# A nanobody against the pyocin activator protein PrtN

The surface that this nanobody covers on PrtN, the pyocin activator protein from Moraxella, is built from helices and their adjoining loops. Aromatic and aliphatic side chains lie among glutamines and a few charged residues.

The target sequence, which may be one domain of the protein: MQISTQDYLFLQFGRLVISLDDVCAVYFPQLKRTQITRKAGEQGFPFPCFRLVDSQKAPYFVHVSELAKAFDKARTTVNSDHAKLHA

The starting nanobody, a VHH of 117 residues: QVQLQESGGGLVQPGGSLRLSCAASGFPFSLLDLRWYRQAPGEEREFVAFIPAIAAFTNYADSVKGRFTISRDNGKNTLYLQMNSLKPEDTAVYFCVAVIRFGVYSWGQGTQVTVSS

Every structure and binding outcome described here comes from computation, and none has been measured. Residues are numbered sequentially along each chain, not by an antibody scheme. Each round makes substitutions in the incumbent, the best design so far, and is judged against it.

## Round 1: F57L and N59R

In the binder's CDR2, leucine replaces the ring of F57 and a long, cationic arginine replaces N59. The starting design cannot be placed reliably on the target, so neither original residue has known partners.

Under F57L and N59R, predicted binding is essentially unaffected. The variant's placement is also uncertain, leaving no contacts to interpret, and the starting design remains the incumbent.

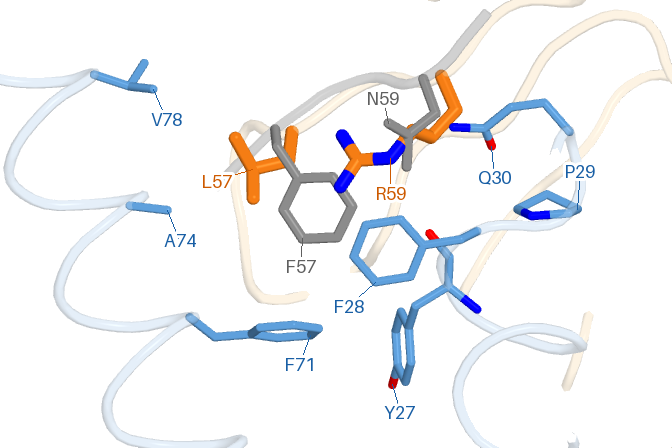
F57L and N59R, with old side chains in gray, new ones in orange and target residues, including Y27, Q30 and F71, in blue. The close-ups each come from a single predicted structure, whose polar contacts are dashed; a bond that most other predictions lack is treated as absent in the text.

## Round 2: R35L

Binder R35, in CDR1 and with no assignable contacts, becomes a shorter, nonpolar leucine.

The R35L substitution is predicted to compromise affinity and is discarded. Arginine's charge or hydrogen-bonding ability may matter, but without a dependable complex this is conjecture.

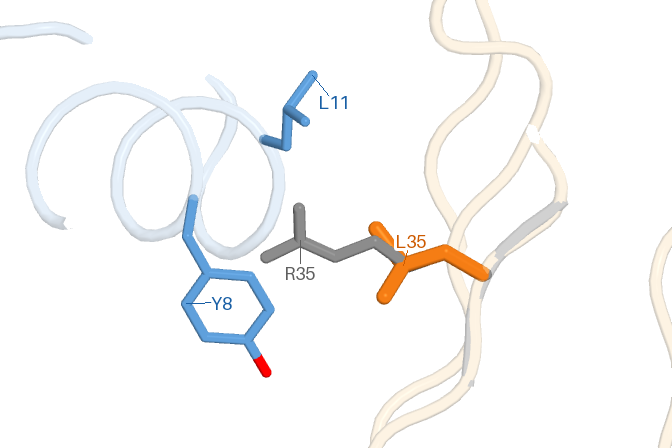
R35L near target Y8 and L11, with the old binder laid onto the new pose.

## Round 3: R35L and N59S

The same leucine is paired with a small serine in place of binder N59, again with no established contacts for the old residues.

For this pair, the model expects binding to fall. No reliable pose emerges to explain why. R35L is already unfavorable alone, so the serine evidently fails to rescue it, and neither is kept.

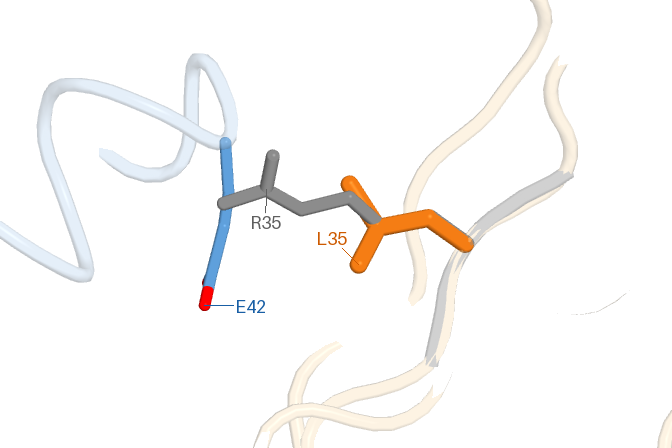
R35L near target E42, with the old binder superposed on the new pose.

## Round 4: I54Y and V99I

Binder I54 in CDR2 becomes tyrosine, while V99 in CDR3 grows into isoleucine. What either touches in the incumbent is unknown.

Under I54Y and V99I, predicted binding is better, and both are carried forward. A credible complex now appears. Binder Y54 hydrogen-bonds to the backbone of target I3 and rests against I3, T5 and Y8, while binder I99 only grazes target Q12 and V26. The tyrosine has the more visible role, but the isoleucine could help by shaping CDR3, so the credit belongs to the pair.

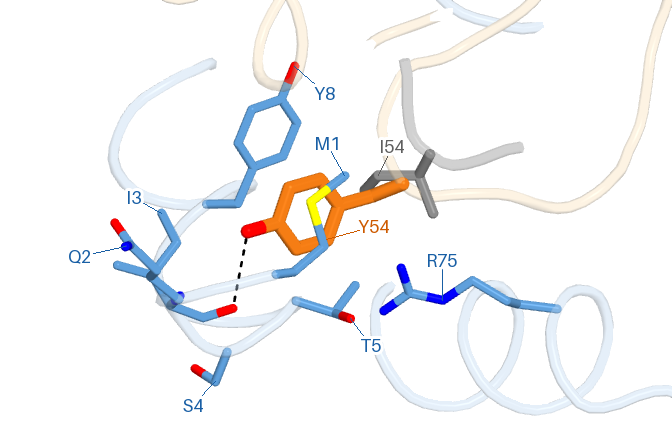
I54Y beside target I3, T5, Y8 and R75.

## Round 5: Y54V

A small, branched valine replaces binder Y54, which bonds to the backbone of target I3 and lies against I3, T5 and Y8.

The Y54V substitution largely spares predicted affinity. Valine gives up the hydrogen bond and settles against target Y8 and F71. The tyrosine's reach toward I3 therefore seems dispensable, perhaps because other nonpolar contact compensates. With no clear gain, Y54 stays.

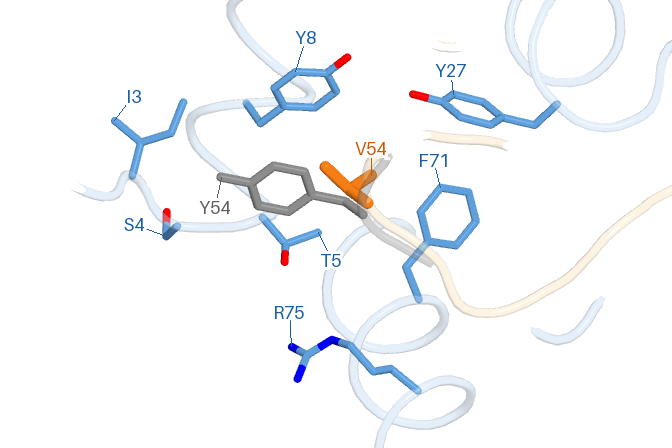
Y54V among target I3, T5, Y8 and F71.

## Round 6: F102N

Binder F102 in CDR3 lies against target F13, D22 and V26, and its backbone hydrogen-bonds to that of target Q12. It becomes a small, polar asparagine.

For F102N, the model expects binding to fall, and F102 is retained. The variant no longer docks convincingly. Asparagine could in principle make the same backbone bond, so the likely loss is the ring's packing, which may hold the loop in position.

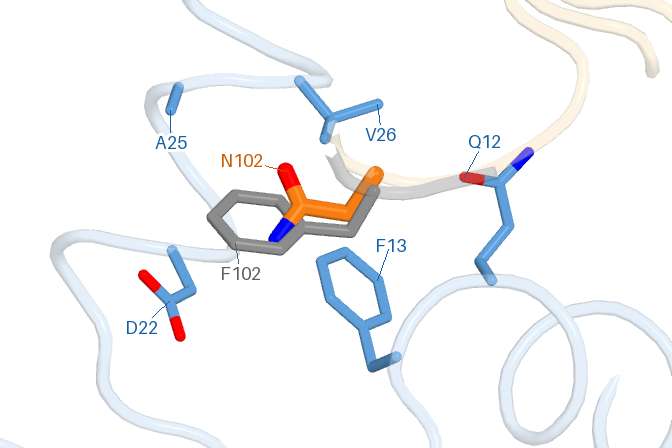
F102N with target Q12, F13, D22 and V26.

## Round 7: D33E

Binder D33 in CDR1 hydrogen-bonds to target Y8, Q12 and Y27 and leans on Y27. Glutamate keeps its negative charge and adds a methylene group.

Under D33E, computed binding is about the same, and the incumbent stands. E33 bonds to and packs against target Y8 and Y27 but lets go of Q12. The added packing may offset the missing bond.

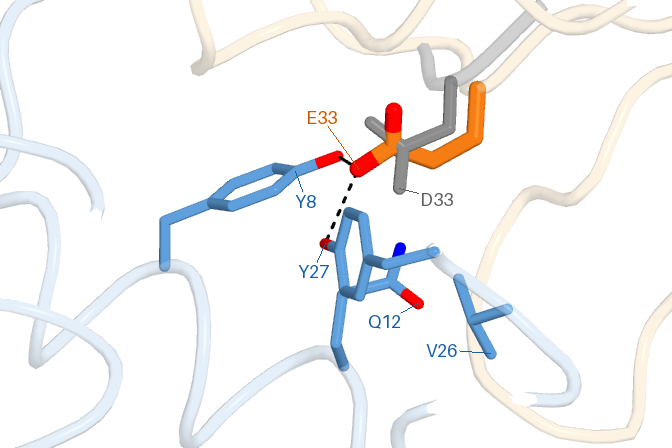
D33E with target Y8, Q12, V26 and Y27.

## Round 8: D33N

The same aspartate, bonded to target Y8, Q12 and Y27, now becomes asparagine, a neutral amide of nearly identical size.

The D33N substitution greatly boosts predicted affinity and enters the incumbent. N33 keeps the bonds to target Q12 and Y27 and the packing against Y27, though not the bond to Y8. Elsewhere, the backbone of binder I100 gains a hydrogen bond to target Q12.

A carboxylate is costly to strip of water, and none of these partners offers a positive charge in return. The amide probably eases that cost, and it can donate hydrogen bonds as well as accept them.

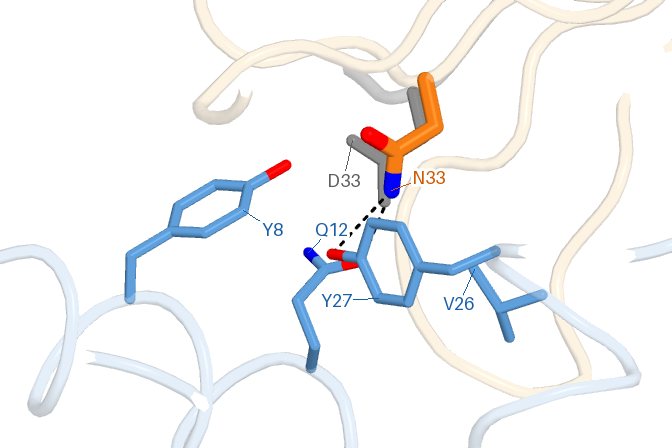
D33N with target Y8, Q12, V26 and Y27.

## Round 9: F50I

Binder F50 in CDR2 covers target V26, Y27 and P29. Isoleucine is also nonpolar, but smaller and branched.

For F50I, the model expects binding to hold. I50 still meets target Y27 and P29 while losing V26, which suggests that an aromatic ring is not essential here. The incumbent keeps F50.

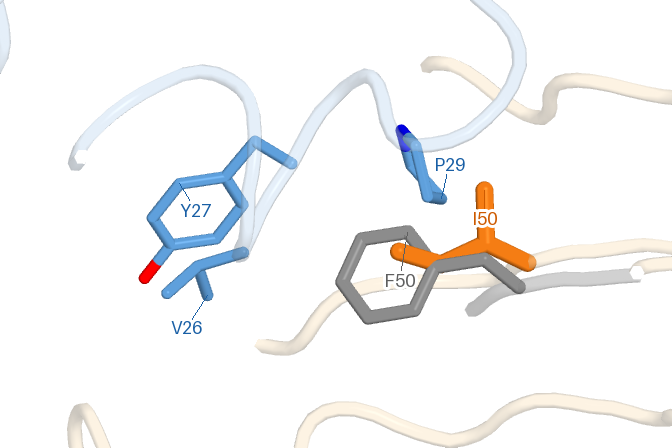
F50I beside target V26, Y27 and P29.

## Round 10: R35W and A56Y

Binder R35 hydrogen-bonds to the backbone of target A25 and V26 and touches P29, while binder A56 in CDR2 sits against target R75 and V78. Both become bulky aromatics.

Under R35W and A56Y, predicted binding is far worse, and both are dropped. The complex loses its defined arrangement. Tryptophan is unlikely to reproduce arginine's bonds to backbone carbonyls, in keeping with the R35L result, but crowding by the tyrosine could also contribute.

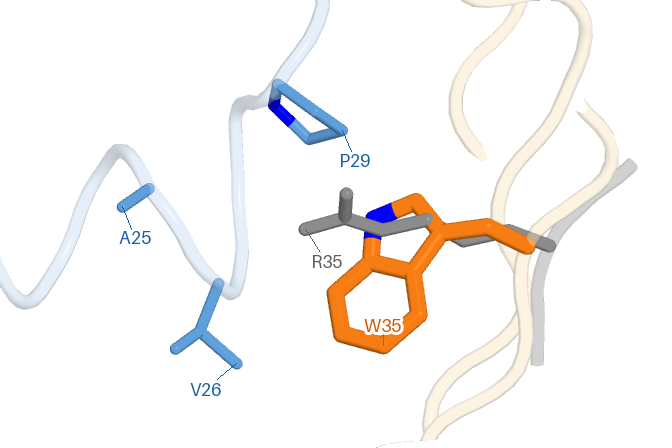
R35W beside target A25, V26 and P29.

## Round 11: A56D

Binder A56, whose methyl group sits by target R75 and V78, becomes a negatively charged aspartate.

The A56D substitution is predicted to boost affinity and is carried forward. D56 touches the same residues, so the contacts alone do not explain the gain. Attraction to the positive charge of target R75 is plausible, although no salt bridge is seen. Comparison with binder position 33 suggests that the value of an acid depends on its neighbors.

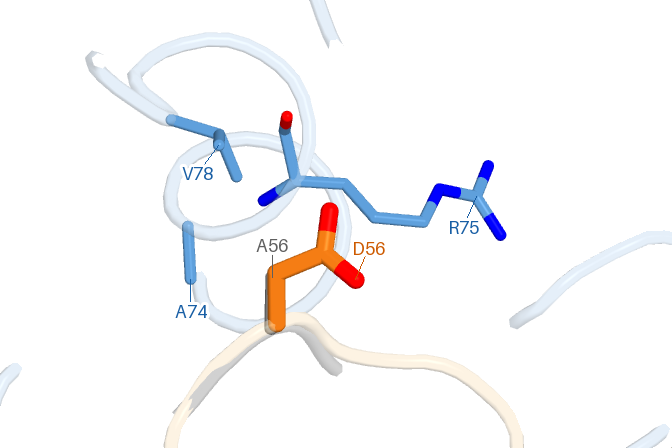
A56D with target A74, R75 and V78.

## Round 12: N33T

Binder N33, bonded to target Q12 and Y27 and resting on Y27, becomes threonine, which is also neutral and polar but branches near the backbone.

For N33T, the model expects binding to fall sharply, and N33 stays. No trustworthy pose remains. Neutrality alone is apparently insufficient, and the amide's reach and geometry are probably needed to bridge target Q12 and Y27.

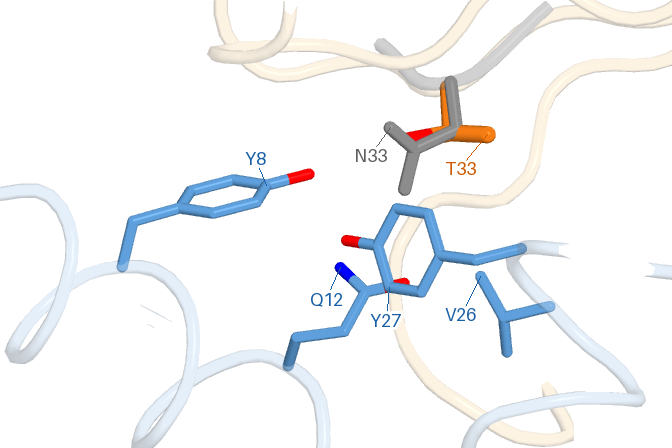
N33T with target Y8, Q12, V26 and Y27.

## Round 13: F50M

A flexible methionine replaces binder F50 over target V26, Y27 and P29.

Under F50M, modelled binding is little changed, and the incumbent stands. Like isoleucine, methionine keeps contact with target Y27 and P29 and relinquishes V26. This patch seems to accept nonpolar side chains of several shapes.

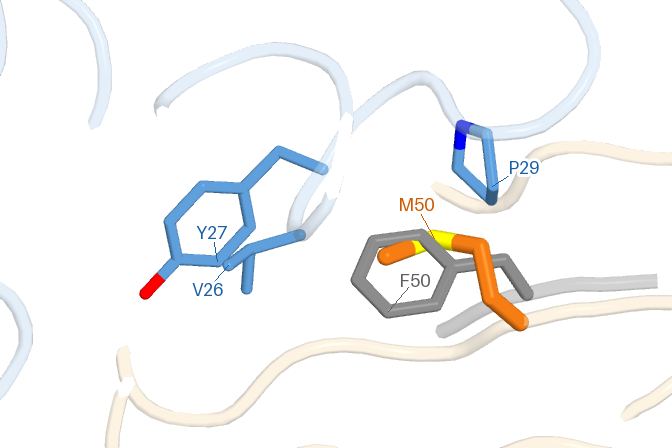
F50M beside target V26, Y27 and P29.

## Round 14: I99W

Binder I99, now only brushing target V26, is enlarged to tryptophan.

The I99W substitution severely compromises predicted affinity and is rejected. The binder can no longer be placed with confidence. The indole probably needs more room than is available and displaces CDR3 or the target. A residue with little contact does not necessarily border empty space.

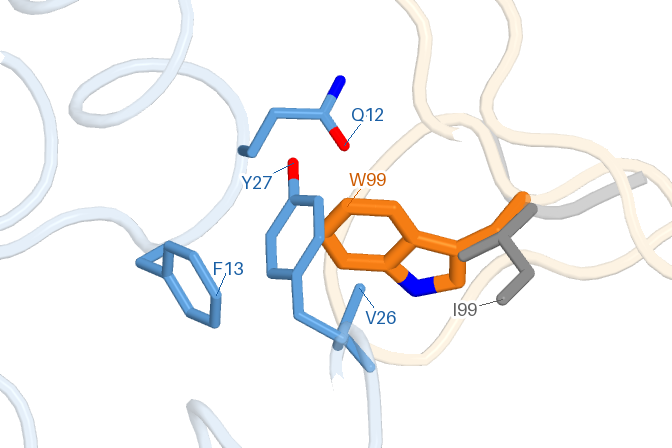
I99W among target Q12, F13, V26 and Y27.

## Round 15: Y54L and D56V

Binder Y54 bonds to the backbone of target I3 and contacts I3, T5 and Y8, while binder D56 meets target R75 and V78. Both become aliphatic.

For this pair, the model expects binding to fall, so neither is kept. L54 touches only target Y8, and V56 only R75. Binder N33 also loses its bond and packing with target Y27, and binder A53 parts from target Y8. Removing the favorable aspartate may contribute, as may a wider shift of the binder, but the effects cannot be separated.

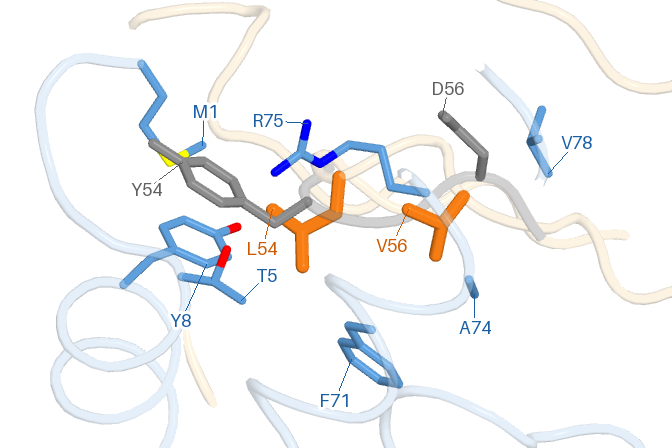
Y54L and D56V with target T5, Y8, R75 and V78.

## Round 16: L31N and R35S

In CDR1, binder L31 lies against target Y8 and bonds to it through its own backbone. Binder R35 holds the backbone of target A25 and V26 and touches P29. Both become small polar residues.

Under L31N and R35S, predicted binding is far worse, and the incumbent is unchanged. The variant finds no convincing placement. Serine is probably too short to replace arginine's bonds, and asparagine may suit the ring of target Y8 less well than leucine does. Either or both could be responsible.

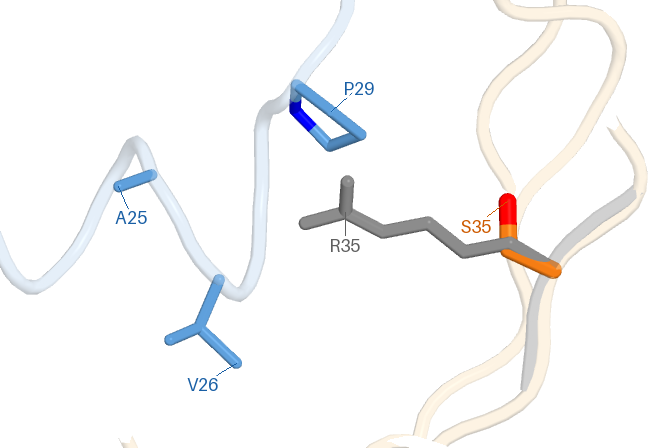
R35S near target A25, V26 and P29, with the variant laid onto the earlier design's pose.

## Round 17: F50Y and Y54I

Binder F50, over target V26, Y27 and P29, gains a hydroxyl. Isoleucine replaces binder Y54, the partner of target I3, T5 and Y8.

Together these substitutions are predicted to compromise affinity severely, and both are discarded. Y50 keeps the ring's contacts and bonds to the backbone of target V26. I54 meets target Y8, L9 and F71, and its backbone bonds to R75. However, binder N33 loses its hold on target Y27, and binder A53 leaves target Y8. The new bonds seem to come at the expense of more valuable contacts.

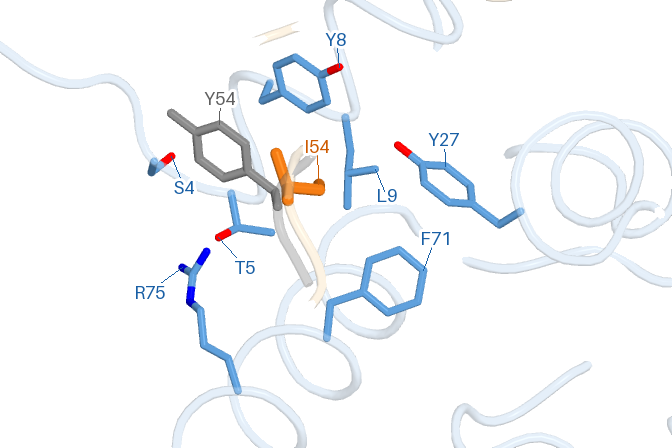
Y54I among target T5, Y8, L9, F71 and R75.

## Round 18: F50I and N59M

Isoleucine again replaces binder F50 over target V26, Y27 and P29. Methionine replaces binder N59, which hydrogen-bonds to the backbone of target Y27 and both bonds to and touches Q30.

For this pair, the model expects binding to fall steeply, and neither is adopted. I50 contacts target Y27 and P29. M59 lies against target F28 and Q30 without asparagine's hydrogen bonds, although binder N33 gains a bond to target Y8. Since F50I alone is tolerated in an earlier incumbent, suspicion falls on N59M, though a joint effect remains possible.

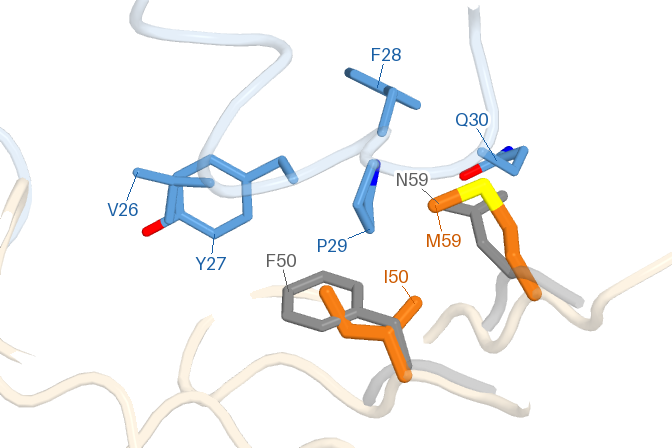
F50I and N59M along target V26, Y27, F28, P29 and Q30.

## Round 19: F50Y

Tyrosine replaces binder F50, against target V26, Y27 and P29, this time with no accompanying change.

Under F50Y, predicted binding is far worse, and F50 stays. No dependable complex forms. Since isoleucine and methionine are tolerated, the hydroxyl probably adds unwelcome length or polarity to a snug nonpolar contact. It could also account for much of the loss in round 17.

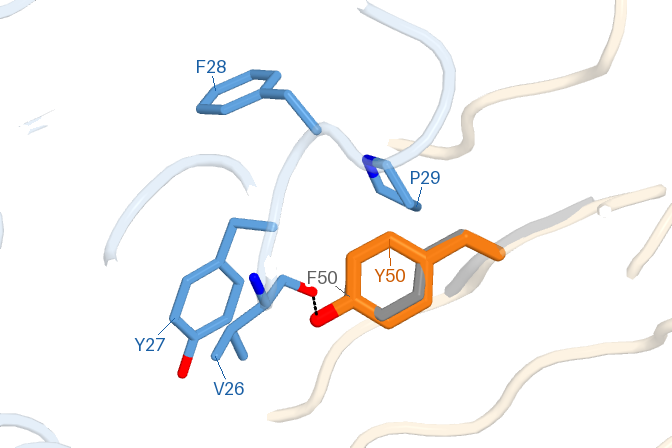
F50Y beside target V26, Y27, F28 and P29.

## The final design: D33N, I54Y, A56D and V99I

The best design overall is the incumbent established in round 11. It is predicted to bind far better than the starting nanobody, although confidence in its modelled interface is only moderate.

Its sequence: QVQLQESGGGLVQPGGSLRLSCAASGFPFSLLNLRWYRQAPGEEREFVAFIPAYADFTNYADSVKGRFTISRDNGKNTLYLQMNSLKPEDTAVYFCVAIIRFGVYSWGQGTQVTVSS

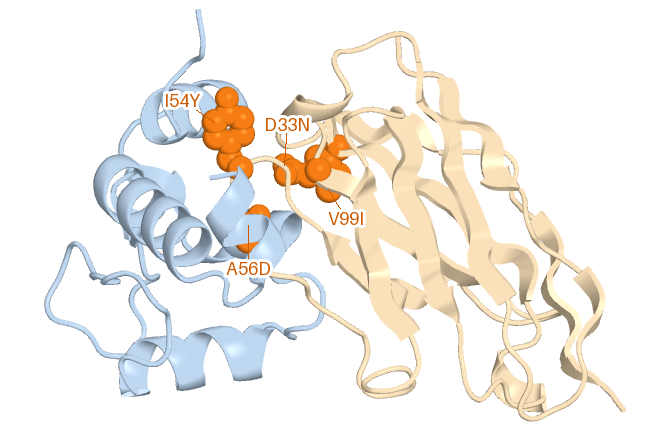
The whole final complex, with the target in pale blue, the binder in pale orange and the side chains that differ from the start as orange spheres.

## What PrtN wants from a binder

The predictions favor well-placed polar groups surrounded by nonpolar packing. The clearest preference is for asparagine at binder position 33, bridging target Q12 and Y27. Binder R35 and N59 bond to the target backbone from A25 to Y27, and both appear worth preserving, although the evidence for N59 comes only from paired substitutions.

Around these bonds, the models favor phenylalanine at binder position 102 against target F13 and V26, a nonpolar residue at 50 over target Y27 and P29, and aspartate at 56 beside target R75. Binder position 54 accepts tyrosine or valine, and 99 accommodates isoleucine. Further packing comes from binder L31 and A53 on target Y8, binder F57 on target Y27 and F71, and binder framework residue F47 on target P29 and Q30, though none is tested alone.

In the binder, the predictions disfavor an acid or threonine at 33, tyrosine at 50, tryptophan at 99, asparagine at 102 and the removal of R35. They also caution against judging a substitution by its own new contacts, since a variant can gain hydrogen bonds in one place while loosening the interface in another.